The starting design was a nanobody of 112 residues, modelled against the RecA-dependent nuclease known as recombination enhancement protein.

Target: MVRKKKSVLTSDWEFCYLCGQQAECTHHVFGGSRRRTSTAEGFQVPLCNRCHNMSDNSVHFNRALELDLKQRCQAAYEKKHTREEFIKLIGRNYLE

Starting nanobody: EVQLVESGGGLVQAGGSLRLSCVASGITLNDFFMAWYRQPPGNERDWVATIFGELTRYADSVKGRFTVSRDNAKNTLYLQMNSLEPEDTATYYCWDGENRIWGQGTLVTVSS

Structure prediction before any mutation:
């Protein structure tokens, strides 16, 4: 049985979080070794394939957007948890 | 009521220019993700340009011809369209990522 996907940023899984077009994939805001944590804590959003690939070759734009999403996830988490708990969970502080 | 209202569309000859405006009301625009899209007649809505803070990205088909900008003091997003081509004919929509809302669109028709 498929469980409803969890996000701390949005409850709308039908449409891309960034552009409002049809969602095509799940973007895990903290990737790599933190991907399972992103799934468990809801640090994830629906994206369309264009937004997910970020096919623009502007590294600066992509870095700024990734940082903003990480900051939003930390802020949402800290509504119910401490900053120390977030740092234990993710390994880094993105706020300040 | 929160809404975005696009304006500045119209009929223009190929090679001409138009400036579209998207005025926000009921909210204050900030530095988060905003974008322009267009829907050509009989086609799906296509991404045109994105602004995040002062950083910008463009679809390949409009690079060098279109410029997105934002004036937070006027609560307005702009799209400057130069060197217009008939394939730029579409209804243009703005998208506000913070509030996740669309405008109602403004029609641009580019004739040969």
């Amino acid at each position: 049985m498929v469980r409803k996907k969890k996000s701390v940023l949005t409850s709308d899984w039908e449409f891309c979080y960034l552009c409002g077009q049809q969602a095509e994939c799940t973007h895990h805001v903290f990737g790599g070794s933190r991907r399972r944590t992103s799934t468990a804590e809801g640090f994830q959003v629906p994206l369309c394939n264009r937004c997910h690939n970020m096919s623009d070759n502007s590294v600066h734009f992509n870095r700024a957007l990734e940082l903003d999403l990480k900051q939003r996830c930390q802020a949402a988490y800290e509504k119910k948890h401490t900053r120390e708990e977030f740092i234990k969970l993710i390994g880094r502080n993105y706020l300040e | 009521e929160v809404q975005l209202v696009e304006s500045g569309g119209g009929l223009v000859q190929a090679g001409g220019s138009l400036r579209l405006s998207c005025v926000a009301s009921g909210i204050t625009l900030n530095d988060f993700f905003m974008a322009w899209y267009r829907q050509p007649p009989g086609n799906e809505r296509d991404w045109v340009a994105t602004i995040f803070g002062e950083l910008t990205r463009y679809a390949d088909s409009v690079k060098g011809r279109f410029t997105v900008s934002r004036d937070n003091a006027k609560n307005t997003l702009y799209l400057q369209m130069n060197s217009l081509e008939p394939e730029d004919t579409a209804t243009y929509y703005c998208w506000d990522g913070e509030n996740r809302i669309w405008g109602q669109g403004t029609l641009v028709t580019v004739s040969s």

Residues are numbered sequentially along each chain, without an antibody scheme. Every structure here was predicted, and every outcome came from a computed assessment of the interface, with nothing measured in an assay.

The nanobody sat across a target loop and a neighbouring helical surface. On the helical side, its CDR2 residue Phe52 lay against the target's Phe61, Ala64, Leu65 and Asp68, while CDR1's Phe32 covered target Asp68 and Arg72. On the loop side, the binder's Phe33, Trp95 and Trp102 gathered around target Leu18, Cys19 and Gly20. Three salt bridges joined binder to target: Arg57 to Asp56, Glu98 to Arg72, and Arg100 to Asp12.

Each variant carried one or more swaps in the nanobody and was compared with the parent, the best design up to that point.

## Variant 1: positions 33, 97 and 99

Phe33Tyr + Gly97Ala + Asn99His ranked far worse than the parent. Phe33 had rested on the target's Leu18, while the two CDR3 residues had made no stable contact. A hydroxyl may have been unwelcome beside that leucine, but the variant could not be placed with confidence, and no single swap could be blamed.

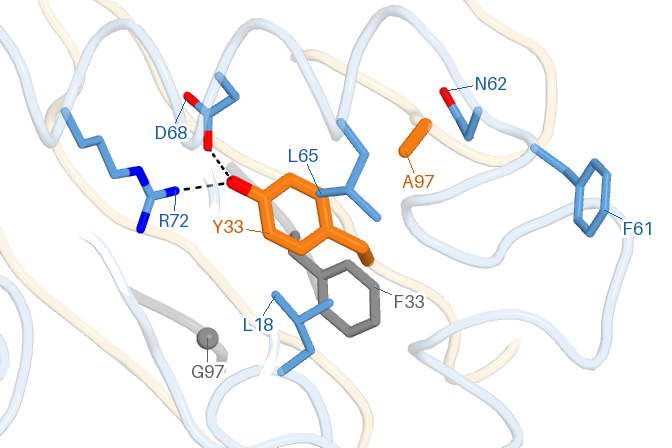
Phe33Tyr and Gly97Ala are shown near target Leu18, Phe61 and Leu65, with old side chains gray, new ones orange and target residues blue. The close-ups each come from a single predicted structure, whose polar contacts are dashed; the discussion ignores those that don't recur across predictions.

## Variant 2: positions 33, 52 and 95

With Phe33Gly + Phe52Tyr + Trp95Val, computed binding went down sharply, and no reliable pose emerged. Phe33 and Trp95 had both touched target Leu18, with the tryptophan also hydrogen-bonding to its backbone. Removing both rings probably left that loop poorly covered, while Tyr52 brought a polar group to a largely nonpolar helical patch.

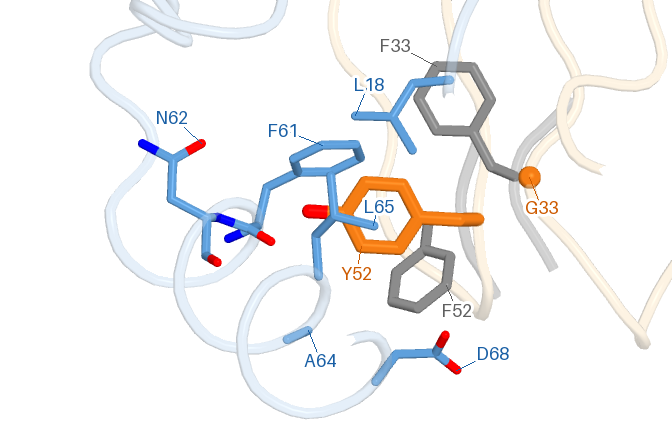
Phe52Tyr and Phe33Gly are laid onto the parent's pose, near target Leu18, Phe61 and Leu65.

## Variant 3: positions 50 and 100

Thr50Ile + Arg100Gly scored far below the parent. Thr50 had touched target Phe61, and Arg100 had paired with target Asp12 and hydrogen-bonded to the backbone of Cys16 and Tyr17. Glycine could supply none of those side-chain bonds, a plausible cost, although the binding mode was too uncertain to follow.

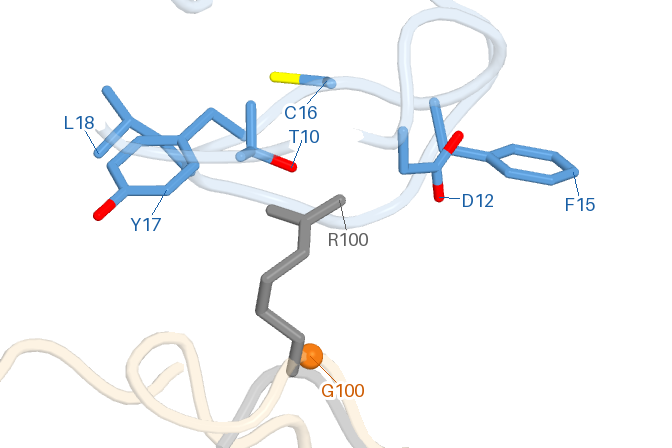
Arg100Gly is overlaid on the parent's pose, beside target Asp12, Cys16 and Tyr17.

## Variant 4: positions 32, 52 and 100

Predicted affinity was much lower for Phe32Tyr + Phe52Ala + Arg100Val. The model found no dependable placement. Alanine removed the ring that had spanned target Phe61 through Asp68, valine removed the charge facing Asp12, and tyrosine altered the ring over Arg72, so both sides of the site were probably disturbed.

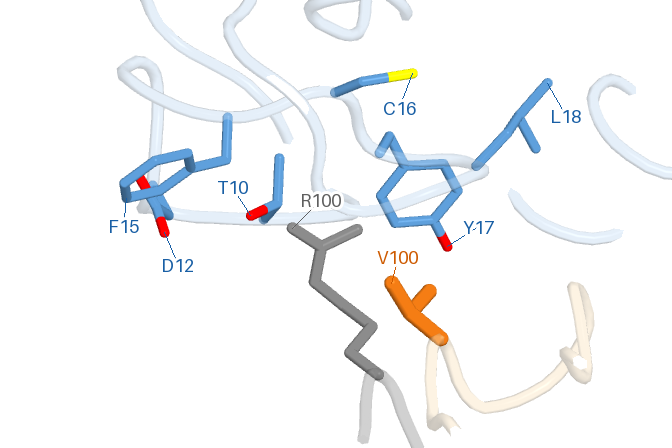
Arg100Val is shown with target Asp12, Cys16 and Tyr17.

## Variant 5: position 55

Leu55Tyr underperformed the parent in silico. In CDR2, the leucine had leaned on the target's His60 and Phe61, whereas the tyrosine variant had no trustworthy pose. This swap alone was responsible, perhaps because its hydroxyl found no partner to make up for the water it would have to shed.

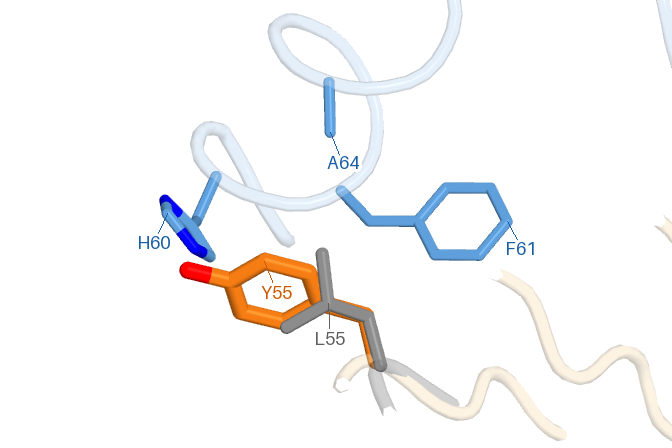
Leu55Tyr is laid onto the parent's pose, next to target His60, Phe61 and Ala64.

## Variant 6: positions 52 and 55

Phe52Asn + Leu55Ile ranked much worse, leaving the complex uncertain. Both original residues had pressed against target Phe61. Asparagine offered a small polar amide in place of a broad nonpolar ring, and isoleucine branched closer to the backbone than leucine. Either could have loosened the fit.

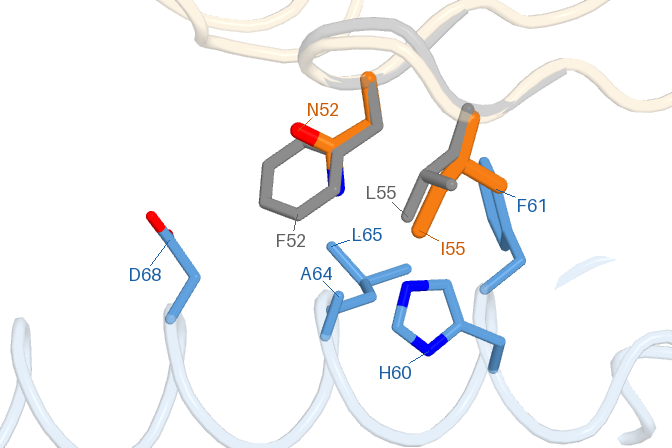
Phe52Asn and Leu55Ile are superimposed on the parent's pose, near target His60, Phe61 and Leu65.

## Variant 7: positions 53, 57 and 97

Gly53Lys + Arg57Lys + Gly97Ala outperformed the parent in silico, and all three swaps were carried forward. Neither glycine had held a lasting contact. Now Lys53 formed a salt bridge with target Asp68, and Ala97 set its methyl against target Leu18. Binder Lys57 traded arginine's bridge to Asp56 for a hydrogen bond to the target's Asn57, staying on Phe61 but approaching the positive Arg50.

Elsewhere, binder Phe32 reached target Tyr17, Phe33 reached Leu65, and Tyr37 hydrogen-bonded to Arg50. Packing was lost between binder Tyr37 and Cys19, Thr50 and Phe61, and Arg100 and Tyr17. The new charge pair and nonpolar contacts plausibly outweighed the losses, but the credit belonged to the trio.

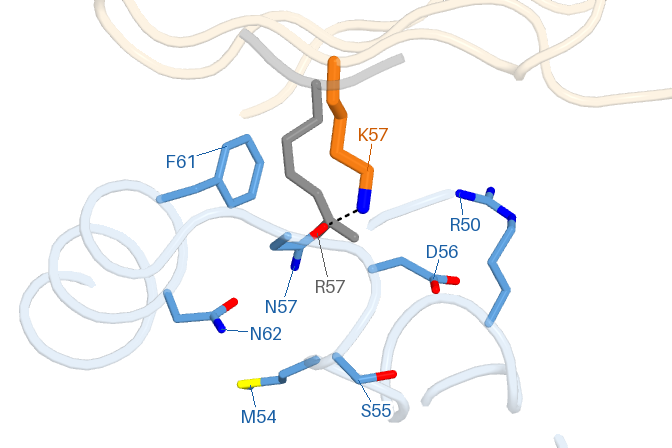
Arg57Lys is shown among target Arg50, Asp56, Asn57 and Phe61.

## Variant 8: positions 33, 55 and 100

Computed binding fell steeply with Phe33Trp + Leu55Val + Arg100Phe, and the model could not settle on a pose. Phe33 had been nestled among target Leu18, Phe61 and Leu65, where tryptophan may have been too bulky. Valine shortened the reach toward target His60, and phenylalanine could not pair with Asp12.

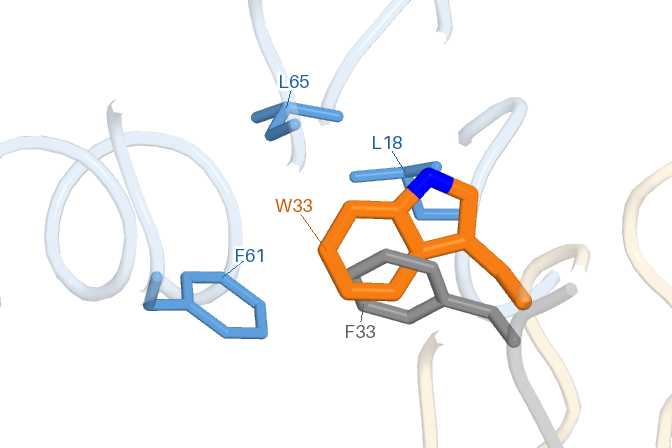
Phe33Trp is shown with target Leu18, Phe61 and Leu65.

## Variant 9: position 55

Leu55Phe scored above the parent and took its place. The ring kept leucine's contacts with target His60 and Phe61 and added Ala64. That wider nonpolar coverage apparently made up for binder Asp31 nearing the like-charged Asp68, Tyr37 losing its bond to target Arg50, and Lys57 losing its packing on target Asn57. The contrast with Leu55Tyr pointed to the hydroxyl as the earlier problem, though the parents differed.

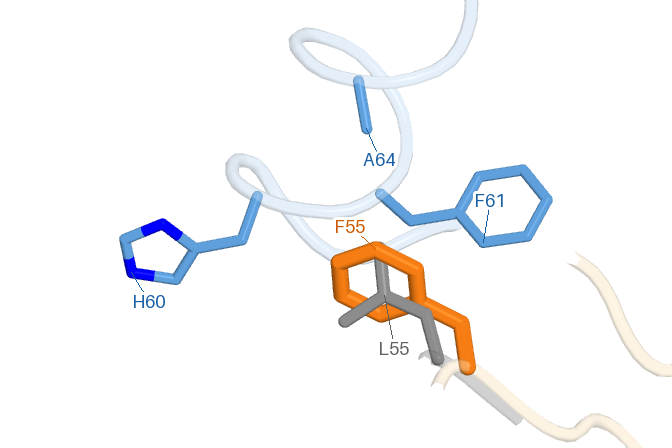
Leu55Phe is shown beside target His60, Phe61 and Ala64.

## Variant 10: positions 30, 33 and 52

Asn30Glu + Phe33Met + Phe52Ile ranked far below the parent, with no convincing placement. Asn30 had only grazed target Arg72, but both phenylalanines had lain against Phe61 and Leu65. Their replacements were still hydrophobic, which suggested that the flat shape of the rings mattered too.

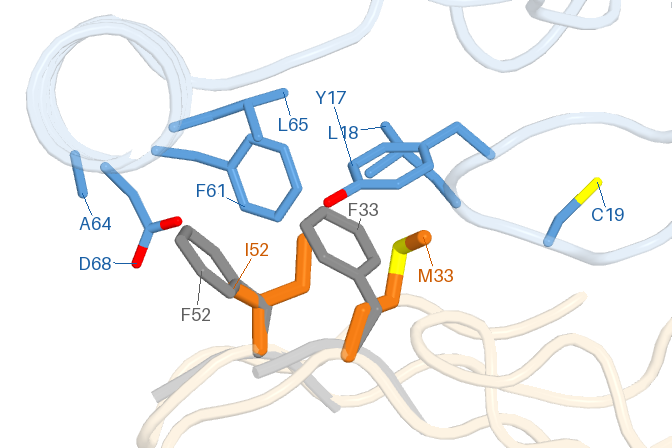
Phe52Ile and Phe33Met are laid onto the parent's pose, near target Leu18, Phe61 and Leu65.

## Variant 11: positions 32, 33 and 57

For Phe32Val + Phe33Glu + Lys57Asn, predicted affinity was far lower. The pose was unresolved, but the chemistry offered likely causes. Glutamate put a charge where Phe33 had met target Leu18, Phe61 and Leu65, and valine could hardly match Phe32's span from Tyr17 to Arg72. The side chain that had bonded to target Asn57 was also shortened.

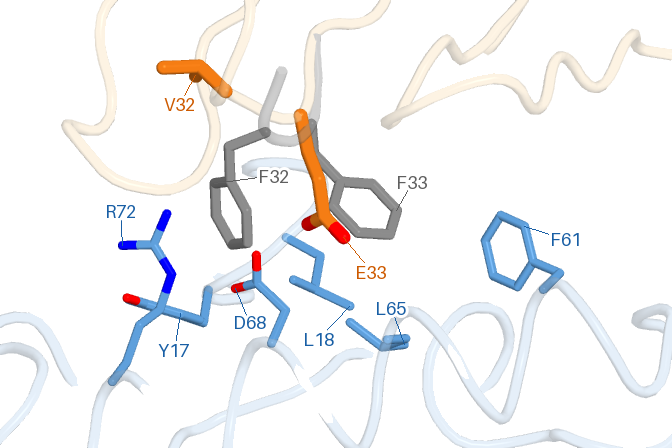
Phe33Glu and Phe32Val are overlaid on the parent's pose, with target Tyr17, Leu18, Leu65 and Arg72.

## Variant 12: positions 32, 52 and 98

Phe32Ser + Phe52Tyr + Glu98Asp underperformed badly in silico and gave no reliable complex. Serine removed a ring linking the target's loop and helix, and tyrosine added polarity near Leu65. Aspartate kept Glu98's charge but, being a carbon shorter, may have struggled to reach target Arg72.

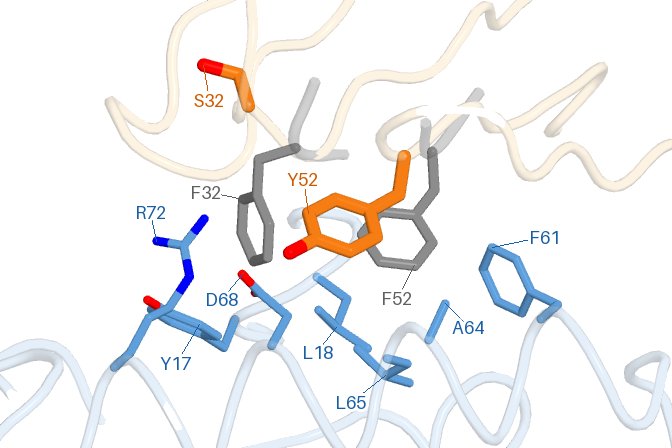
Phe52Tyr and Phe32Ser are shown with target Tyr17, Phe61, Asp68 and Arg72.

## Variant 13: positions 33 and 52

Phe33Tyr + Phe52Val scored far below the parent. The two original rings had shared the target's Phe61 and Leu65, and now one gained a hydroxyl while the other gave way to a small branched group. That patch probably lost its close nonpolar cover, though the new contacts could not be established.

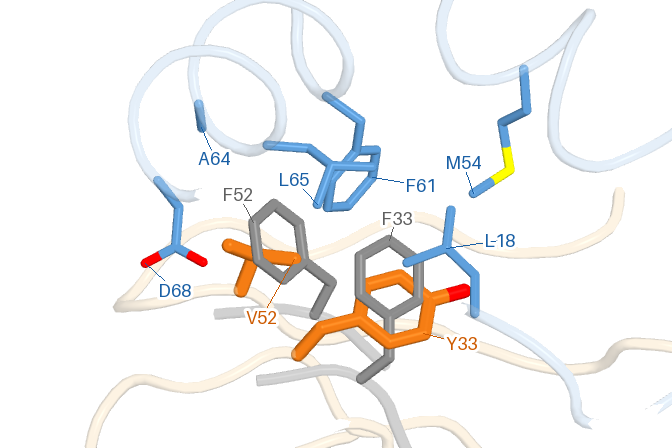
Phe33Tyr and Phe52Val are shown near target Leu18, Phe61 and Leu65.

## Variant 14: positions 32 and 57

Computed binding went down a long way with Phe32Ile + Lys57Leu, and the placement became doubtful. Isoleucine lacked the broad face that had met target Tyr17, Leu18, Asp68 and Arg72. Leucine might still have touched Phe61, but its side chain could not hydrogen-bond to target Asn57.

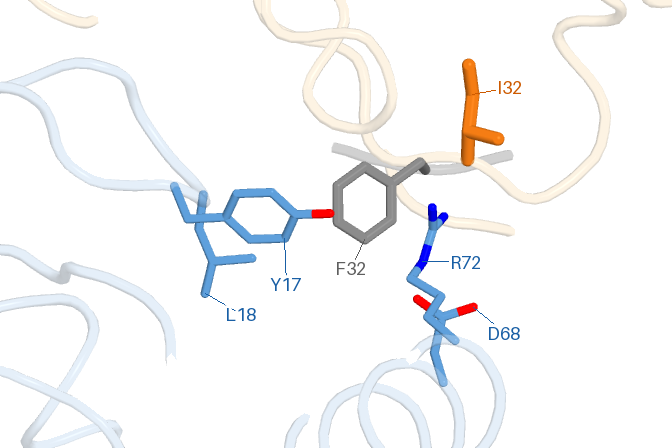
Phe32Ile is shown with target Tyr17, Leu18, Asp68 and Arg72.

## Variant 15: positions 30 and 95

Predicted affinity was higher with Asn30Thr + Trp95Tyr, and this variant became the parent. Thr30 gave up asparagine's faint touch on target Arg72. Tyr95 stayed on target Cys19 and Gly20 but lacked tryptophan's hydrogen bond to the Leu18 backbone, and binder Arg100 lost its bonds to the backbone of Cys16 and Tyr17. These contacts did not explain the gain, and neither swap was tested alone.

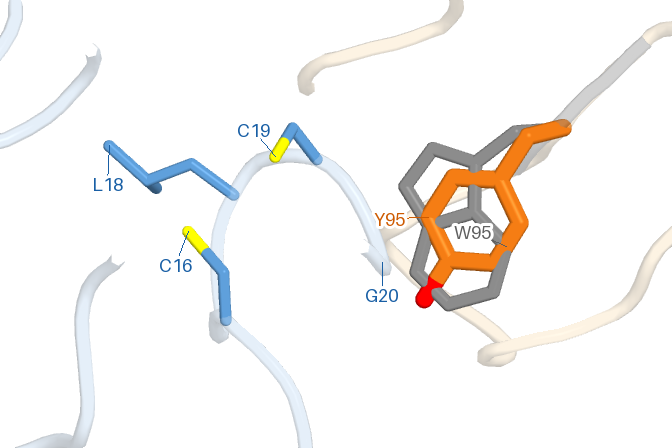
Trp95Tyr is shown beside target Leu18, Cys19 and Gly20.

## Variant 16: positions 32, 52 and 95

Phe32Tyr + Phe52Tyr + Tyr95Val ranked much worse than the new parent, without a credible pose. Both phenylalanines had touched target Asp68 and nearby nonpolar residues, where extra hydroxyls may have fitted poorly. Valine, meanwhile, took away the ring lying over target Cys19 and Gly20.

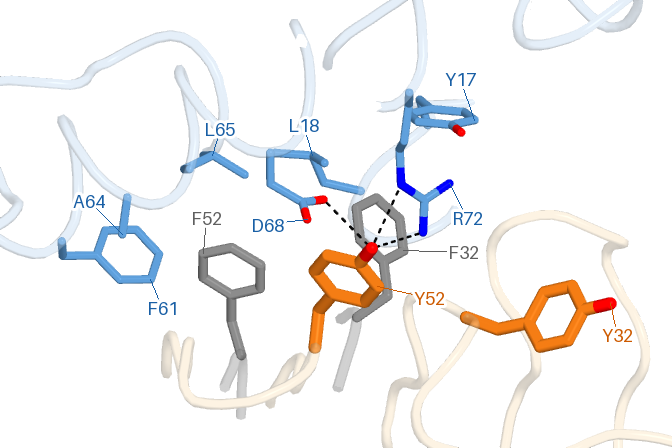
Phe52Tyr and Phe32Tyr are shown with target Tyr17, Leu65, Asp68 and Arg72.

## Variant 17: positions 53 and 57

Lys53Gly + Lys57Arg scored far below the parent and could not be confidently positioned. Lys53 had packed against target Ala64 and paired with Asp68, while Lys57 had bonded to target Asn57. Because Ala97 remained, this return to the starting residues suggested that at least one lysine mattered in its own right, without showing which.

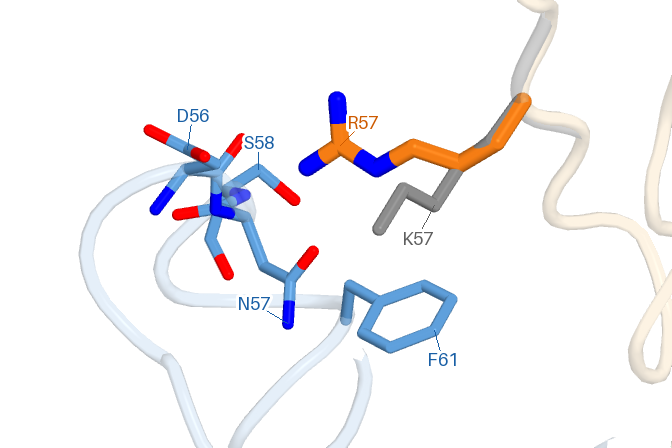
Lys57Arg is laid onto the parent's pose, near target Asp56, Asn57 and Phe61.

## Variant 18: positions 32 and 95

Phe32Tyr + Tyr95Trp underperformed by a wide margin in silico. Here the contacts could be read. Trp95 regained its hydrogen bond and packing with target Leu18, but Tyr32 kept only Asp68 and Arg72, losing Tyr17 and Leu18. Binder Lys53 also lost its salt bridge to Asp68. Since earlier parents had accommodated Trp95, Tyr32 was the likelier cause, although it was not isolated.

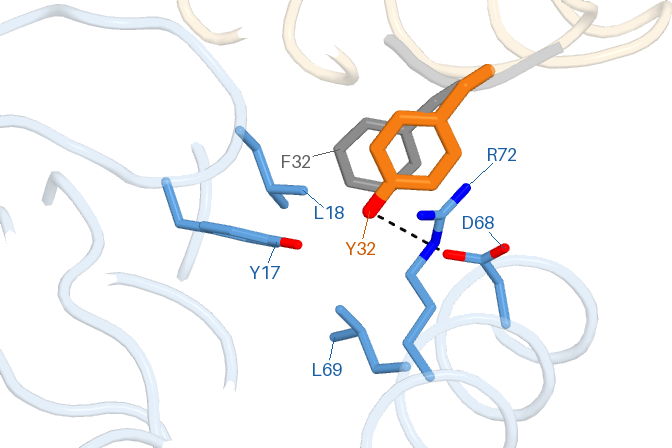
Phe32Tyr is shown among target Tyr17, Leu18, Asp68 and Arg72.

## Variant 19: position 100

Arg100Ser ranked worse than the parent. Arginine had packed against target Asp12 and formed a salt bridge with it, whereas serine made no lasting contact. This lone swap supported the inference that length and positive charge were useful here, in keeping with the earlier variants that had replaced Arg100.

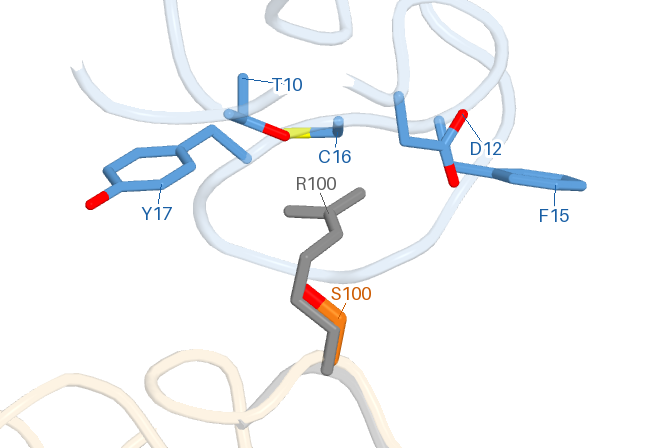
Arg100Ser is shown near target Asp12, Phe15 and Tyr17.

## What the predictions favored

The best design overall was variant 15, carrying Asn30Thr + Gly53Lys + Leu55Phe + Arg57Lys + Trp95Tyr + Gly97Ala. It ranked far better than the start, and its interface was predicted with confidence.

Its sequence: EVQLVESGGGLVQAGGSLRLSCVASGITLTDFFMAWYRQPPGNERDWVATIFKEFTKYADSVKGRFTVSRDNAKNTLYLQMNSLEPEDTATYYCYDAENRIWGQGTLVTVSS

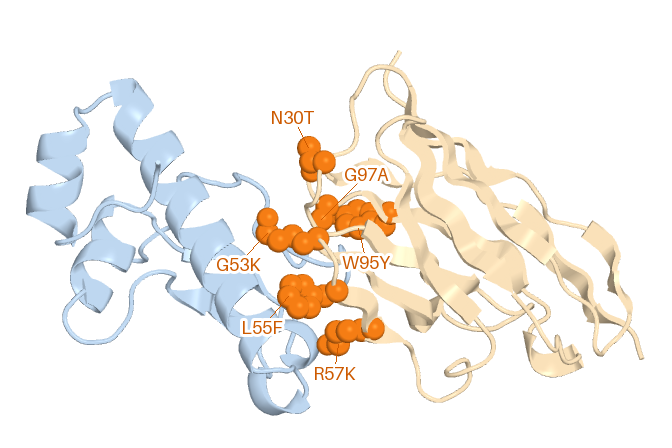
The whole final complex is shown with the target pale blue, the binder pale orange and the side chains that differ from the start as orange spheres.

The predictions favored a core of phenylalanines at binder positions 32, 33, 52 and 55, covering the target from Tyr17 and Leu18 to the helical patch around Phe61, Ala64 and Leu65. Over the target loop, they favored an aromatic ring at 95 against Cys19 and Gly20, with a small alanine at 97 against Leu18. Framework residues Tyr37, Trp47 and Trp102 also made contact but were never varied.

Around that core, the preferred design had long charged side chains: binder Lys53 for target Asp68, Glu98 for Arg72 and Arg100 for Asp12, with Lys57 hydrogen-bonding to the target's Asn57.

The changes to avoid were hydroxyls on the four phenylalanines, smaller or polar replacements for them, extra bulk at 33, and loss of the lysine pair or Arg100. Only positions 55 and 100 were changed alone, so the other preferences rested on combined swaps. Overall, the predictions favored close-fitting nonpolar rings bordered by charges long enough to reach their partners.